A nanobody against a bacterial DUF721 domain

The surface this nanobody covers on a bacterial DUF721 domain-containing protein spans two helices and the loops beside them. It mixes exposed valines and isoleucines with acidic side chains and stretches of open backbone. The structures and binding outcomes described here all come from computation, and none has been measured.

Target sequence: MKTLSNLLARYAHIQAPNATLKKAFIKAVEDVIEITLTTQDLDISKKTVRIKAPSVVKNEIRINQQEILKNVSEELKDSNILTAVF

Starting nanobody: QVQLVESGGGLVQPGGSLRLSCAASGFTFSDYSMNWYRQVPGQGLEWVTSISYSGRAFYADSVKGRFTVSRDNPKSTVSLQMNSLKPEDTGVYYCMALNRETPHDLHWGQGTQVTVSS

Folding the sequences together gives this model.
């Protein structure tokens, strides 16, 4: 027997990969440079994250990009999950 | 209304020291990361140092060991102690406040000139 809750859970599962990746990236940025982004600040496509923030915020992320991406890879146990940040 | 006012710039010989200060008003200072940027002649803005809302300091490689950033939350000020100054440190130094929870909410000061020359 299917309920509305079960259908919504399946729908959420289909969309989970980008949400999980966004959460890991947000946490990594907060841990490394202590800036809190939201999911609306990020757009992820083809292993690329694009940041919708002022250029100085993007520059601080870029300066610390290696450590941020390392933390994302460790959290998700996937060393090739993201390859570029803009 | 938000205001950031830098001071302490000037002319100094190579190897000398300067201490910059940035006085902030019009916002809850303790919620903000405070940042120093510089405009070097012929180059864009360059990040120099940041100090987070919790007091954790970050430095560009070019200034590590020579510059020290600090903040005084009760006085709403951030300071930059610059030692062992080099001619390449010449530029206009800007204080910038960045709200850690809303990183689209940022404010810039007017800048203070630092000139390192014989």
């Amino acid at each position: 027997m299917k309920t509305l809750s079960n259908l919504l859970a399946r729908y959420a599962h289909i969309q989970a990969p980008n949400a999980t990746l966004k959460k890991a990236f947000i946490k990594a940025v907060e841990d490394v440079i202590e800036i809190t982004l939201t999911t609306q600040d990020l757009d992820i496509s083809k292993k690329t994250v694009r940041i919708k923030a002022p250029s100085v915020v993007k520059n601080e992320i870029r300066i610390n990009q290696q450590e941020i991406l390392k933390n994302v890879s460790e959290e998700l146990k996937d060393s090739n999950i993201l390859t570029a940040v803009f | 209304q938000v205001q950031l006012v830098e001071s302490g710039g000037g002319l100094v010989q190579p190897g000398g020291s300067l201490r910059l200060s940035c006085a902030a008003s019009g916002f809850t200072f303790s919620d903000y990361s405070m940042n120093w940027y510089r405009q070097v002649p012929g180059q864009g803005l360059e990040w120099v140092t940041s100090i987070s809302y919790s007091g954790r300091a970050f430095y560009a490689d070019s200034v590590k060991g020579r510059f020290t950033v600090s903040r005084d939350n009760p006085k709403s000020t951030v300071s930059l102690q610059m030692n062992s100054l080099k001619p390449e440190d010449t530029g206009v130094y800007y204080c910038m406040a960045l709200n850690r929870e809303t990183p689209h909410d940022l404010h810039w000061g007017q800048g203070t000139q630092v000139t390192v020359s014989s």

Residues are numbered sequentially along each chain, without an antibody numbering scheme. At the start, the binder's CDR2 gathers around target Glu34, while CDR3 lies across the target's Ile35, Pro54 and Val57. Framework residues cover target Val56 and Ile63. Each step changes the binder and is compared with the running best, initially the starting design.

1. Y53L+R100A changes Tyr53, which rests against target Glu34, and Arg100, whose backbone hydrogen-bonds to that of target Thr36. The pair is computed to be unfavorable. No reliable pose emerges. Alanine could keep a backbone bond, so any cost at position 100 may lie in the side chain or loop shape.

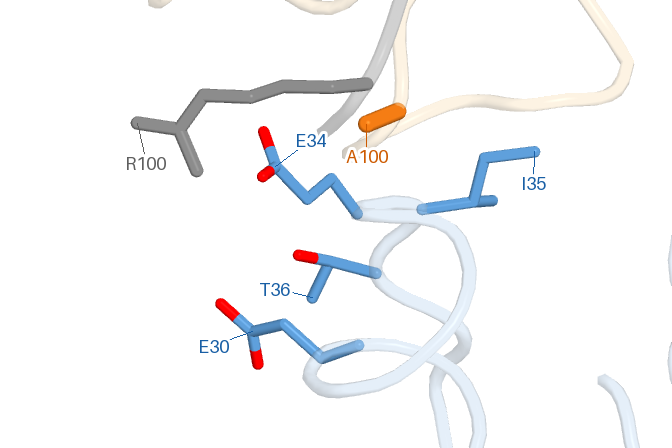
R100A laid onto the earlier pose near target Glu34, Ile35 and Thr36, with the old side chain gray, the new one orange and target residues blue. In every panel, a dashed line is a polar contact in that particular model; only those that persist from model to model count as bonds in the text.

2. N35D+S50D replaces two residues that only graze target Glu60. The result is a predicted loss. The model cannot settle on a placement, plausibly because two new carboxylates would repel the glutamate.

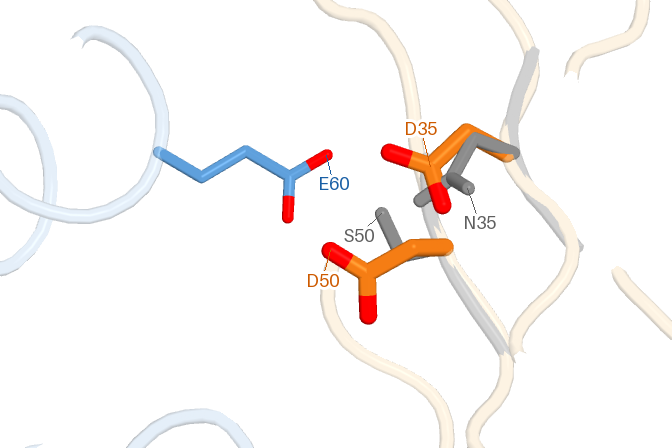
N35D and S50D on the earlier pose, beside target Glu60.

3. S50E+R56H changes Ser50, at the fringe of target Glu60, and Arg56, which forms a salt bridge with target Glu34 and a hydrogen bond to the Asp31 backbone. The variant scores below the running best, and its pose is uncertain. Adding an acid and removing a positive charge probably both suit this acidic patch poorly.

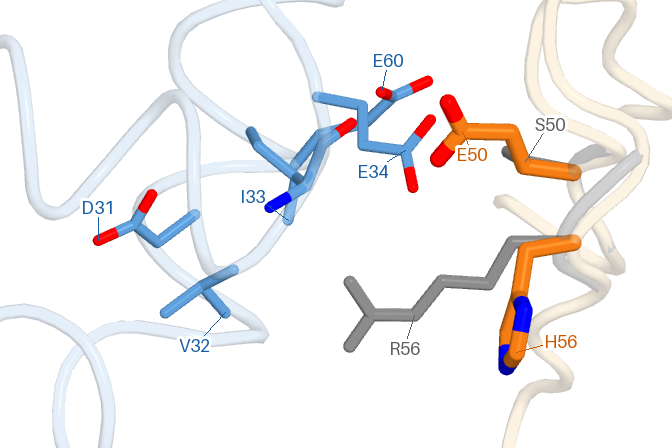
S50E and R56H on the earlier pose, with target Asp31, Glu34 and Glu60.

4. N35S+L106K alters Asn35, which brushes target Glu60, and Leu106, which lies against target Pro54. This is predicted to be harmful. No dependable complex is found. Lysine may be a poor partner for the nonpolar proline ring, though the serine could also contribute.

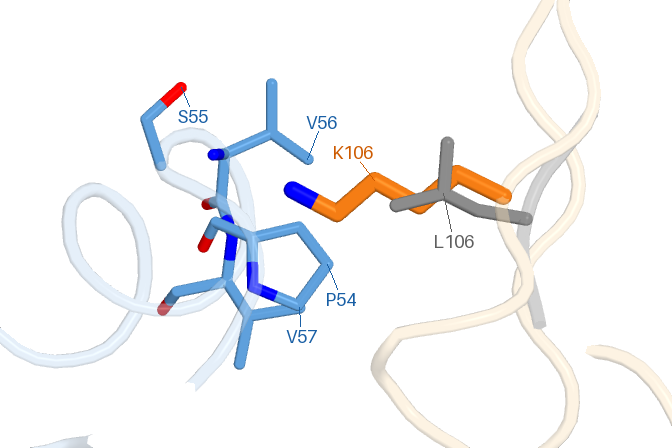
L106K on the earlier pose, near target Pro54, Val56 and Val57.

5. S33N+P103I replaces Ser33, which scarcely reaches target Glu34, and Pro103, which contacts target Ile35 and Val57. The result is a large predicted gain and becomes the running best. Asn33 hydrogen-bonds to the target's Glu34 backbone, and Ile103 meets target Leu37, Asp41, Ala53 and Val57, although binder His104 loses its hydrogen bond to Asp41. The new backbone bond and the broader packing may both help, but their shares cannot be separated.

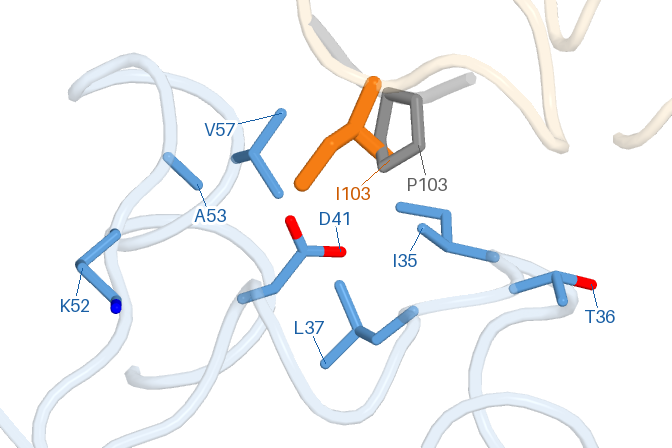
P103I among target Ile35, Leu37, Asp41, Ala53 and Val57.

6. F58V+L98W changes Phe58, now lying on target Val32 and Ile33, and Leu98, which sits against target Ile35 and Val57. The pair is predicted to be severely damaging. With no trustworthy pose, one can only infer that valine leaves a gap, tryptophan crowds its site, or both.

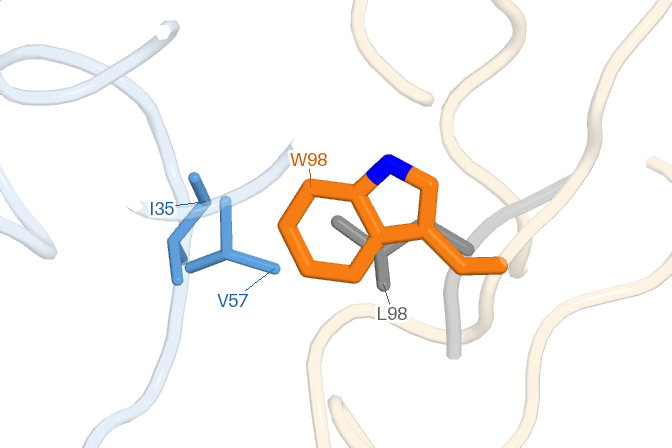
L98W beside target Ile35 and Val57.

7. F58W+R100L enlarges the ring that covers target Val32 and Ile33 and replaces the arginine whose backbone pairs with target Thr36. It scores far below the running best, and its placement is unresolved. Both positions have now featured in two predicted losses, always alongside another change, so neither can be blamed alone.

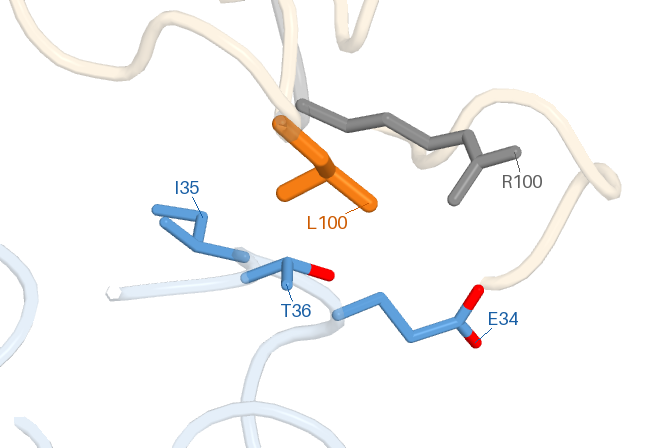
R100L on the earlier pose, next to target Glu34, Ile35 and Thr36.

8. S54H+R56L replaces two partners of target Glu34: Ser54 hydrogen-bonds to it, while Arg56 forms the salt bridge and also bonds to the backbone of target Asp31 and Val32. A large predicted loss follows. No convincing pose remains, probably because leucine can make none of the arginine's polar bonds and histidine may not fit where serine does.

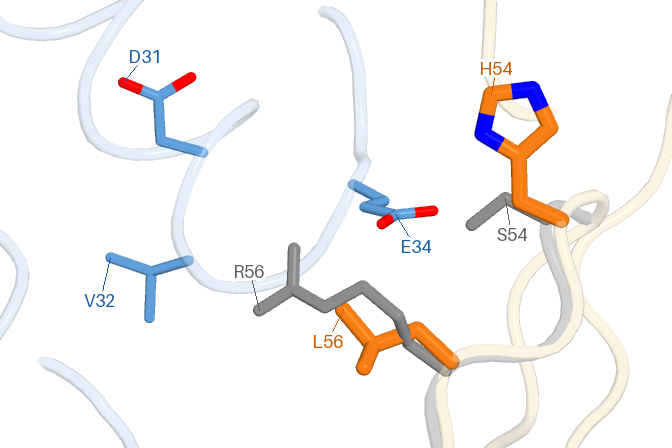
S54H and R56L with target Asp31, Val32 and Glu34.

9. R56G+I103V removes that same arginine side chain and shortens Ile103, which touches target Leu37, Asp41, Ala53 and Val57. This is computed to be unfavorable. Gly56 hardly reaches Glu34, and Val103 keeps only Leu37 and Val57. Both the missing salt bridge and the thinner packing are likely costs.

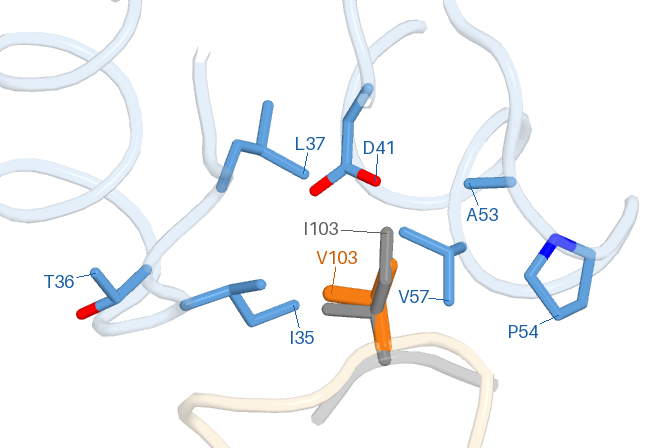
I103V near target Leu37, Asp41, Ala53 and Val57.

10. L106I moves the branch point of the side chain resting on target Pro54. It is predicted to be tolerated, with no clear difference, and is not carried forward. Ile106 still covers Pro54. Nearby, binder Ile103 exchanges target Asp41 and Val57 for Pro54, and His104 leaves target Ala53. Either aliphatic isomer appears adequate at position 106.

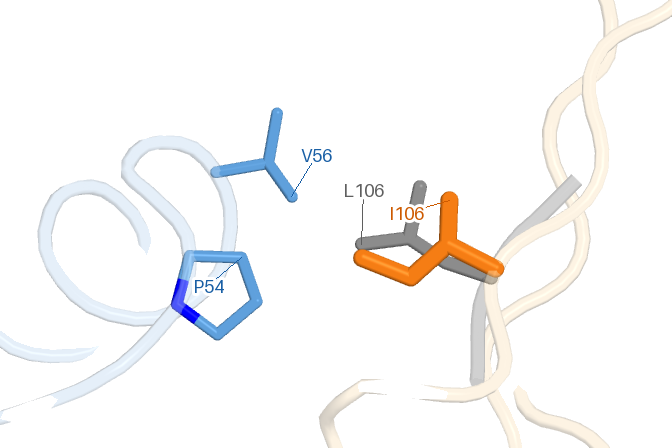
L106I beside target Pro54 and Val56.

11. A57T+E101Y changes Ala57, which has no lasting target contact, and Glu101, which just skims target Thr36. The pair is predicted to be harmless but no improvement, so the running best stands. Neither replacement engages the target any further, suggesting that these positions are peripheral.

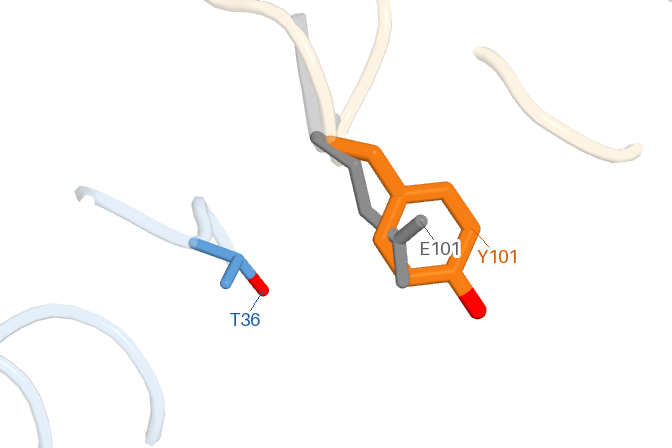
E101Y near target Thr36.

12. H104W+L106I replaces His104, which lies on target Ala53 and Pro54, and again changes the leucine on Pro54. The variant scores above the running best and takes its place. Both new residues keep their predecessors' partners, while binder Ile103 shifts from target Val57 to Pro54. Because L106I alone makes no clear difference, tryptophan is the likelier source of the gain, perhaps by offering this patch a less polar surface.

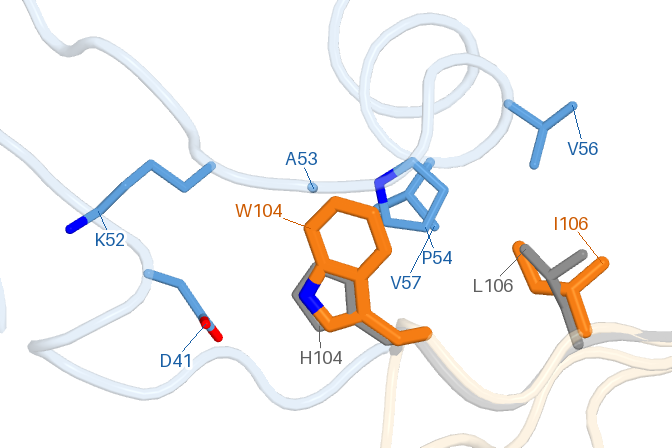
H104W and L106I around target Ala53, Pro54 and Val56.

13. S52K lengthens binder Ser52, which touches and hydrogen-bonds to target Glu34. It is predicted to be advantageous and is carried forward. The lysine lies along target Ile33 and Glu34, hydrogen-bonds to the Ile33 backbone and forms a salt bridge with target Glu60. Binder Arg56 stops packing against Glu34 but keeps its salt bridge. This single change probably helps by bringing a positive charge within reach of a second glutamate.

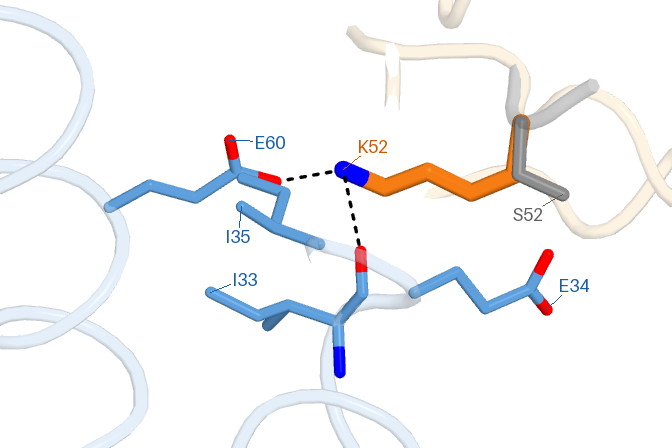
S52K with target Ile33, Glu34 and Glu60.

14. K52R+W104H exchanges the binder lysine spanning target Ile33, Glu34 and Glu60 for arginine, and returns the tryptophan on target Ala53 and Pro54 to histidine. The outcome is a large predicted loss. Arg52 keeps all the lysine's contacts, while His104 touches only Pro54. Undoing the tryptophan probably costs something, and arginine may fit less well, but the contacts do not explain so steep a drop.

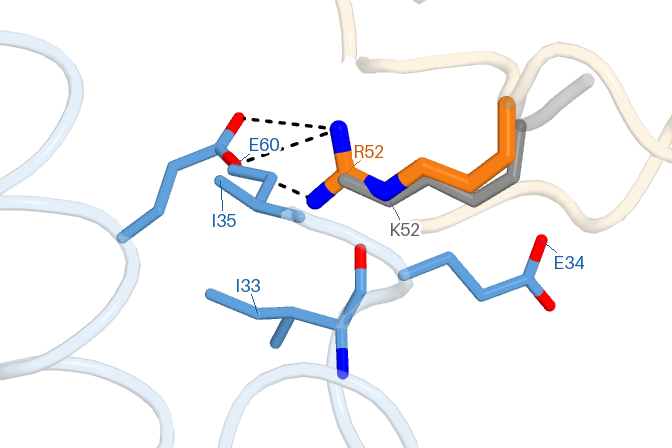
K52R with target Ile33, Glu34 and Glu60.

15. K52I+L98M changes the lysine paired with target Glu60 and the leucine on target Ile35 and Val57. This is computed to be strongly unfavorable, and no pose can be assigned with confidence. Isoleucine can supply neither the salt bridge nor the side-chain hydrogen bond, a likely cost, while methionine's part is unknown.

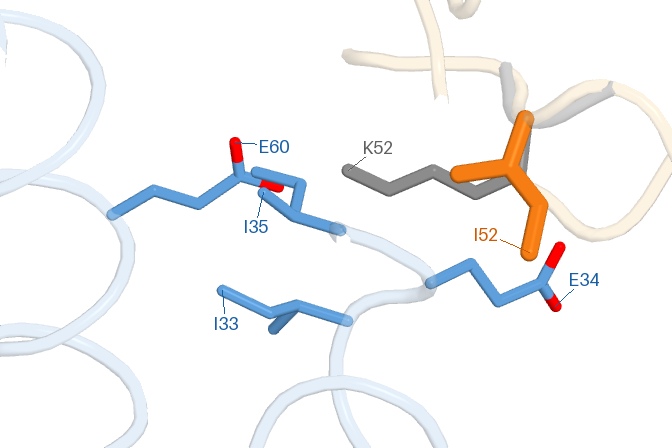
K52I on the earlier pose, near target Ile33, Glu34 and Glu60.

16. W104L puts a smaller side chain in place of the ring covering target Ala53 and Pro54. It scores about level with the running best, which keeps its tryptophan. Leu104 touches only Pro54, so contact with Ala53 seems dispensable here. Nonpolar character may matter more than size or aromaticity.

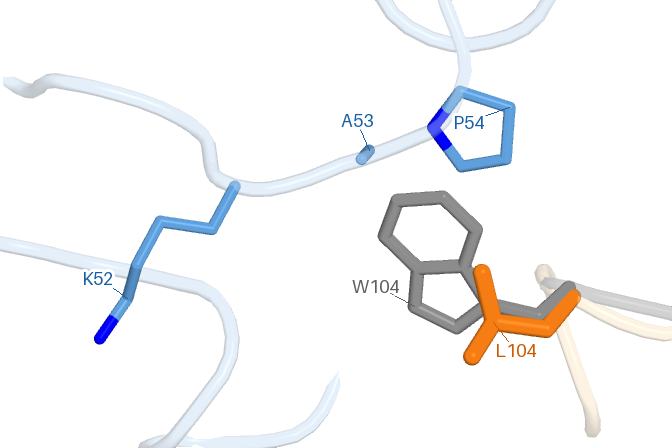
W104L beside the target's Lys52, Ala53 and Pro54.

17. L98F substitutes an aromatic ring for the leucine against target Ile35 and Val57. It is predicted to be damaging. Phe98 keeps both partners, but binder Ile103 loses target Leu37. The bulkier residue may displace the neighboring part of CDR3, which would also fit the earlier result with tryptophan.

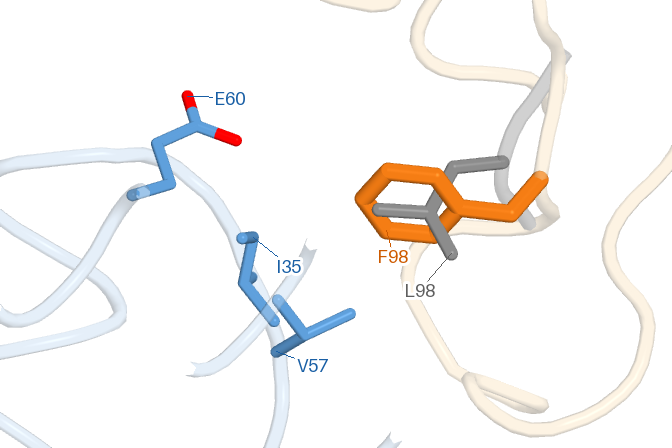
L98F with target Ile35, Val57 and Glu60.

The best design overall is the one from step 13, carrying S33N+S52K+P103I+H104W+L106I. It scores far above the starting nanobody, and its interface is predicted with confidence.

Final nanobody: QVQLVESGGGLVQPGGSLRLSCAASGFTFSDYNMNWYRQVPGQGLEWVTSIKYSGRAFYADSVKGRFTVSRDNPKSTVSLQMNSLKPEDTGVYYCMALNRETIWDIHWGQGTQVTVSS

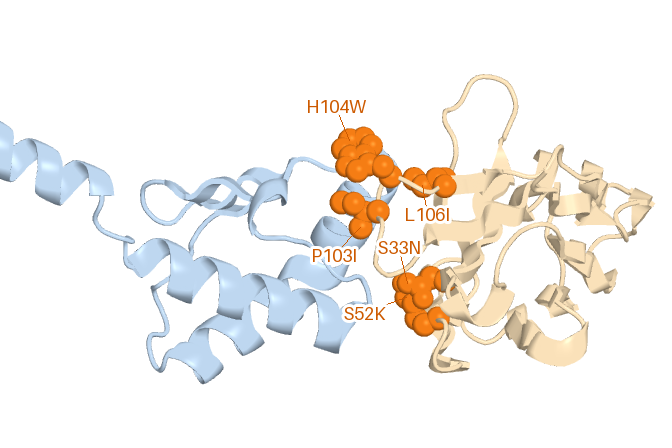
The whole final complex, with the target pale blue, the binder pale orange and side chains that differ from the start shown as orange spheres.

Against the target's acidic patch, the predictions favor positive charges and hydrogen-bond donors. Binder Lys52 reaches target Glu60, Arg56 and Ser54 hold target Glu34, and Asn33 bonds to the Glu34 backbone. Against the nonpolar patch they favor well-fitted hydrophobic side chains: Leu98 on target Ile35 and Val57, Ile103 on target Leu37, Ala53 and Pro54, and tryptophan or leucine at 104 with leucine or isoleucine at 106, both over Pro54. Binder Tyr37, Met96 and Trp108 on target Val56, and Trp47 on target Ile63, complete the interface but are never varied.

The predictions argue against an aromatic ring at binder position 98. On the weaker evidence of paired changes, they also disfavor acids near target Glu60, a charge at binder position 106, arginine or isoleucine in place of binder Lys52, and replacing its Tyr53, Ser54, Arg56, Phe58 or Arg100.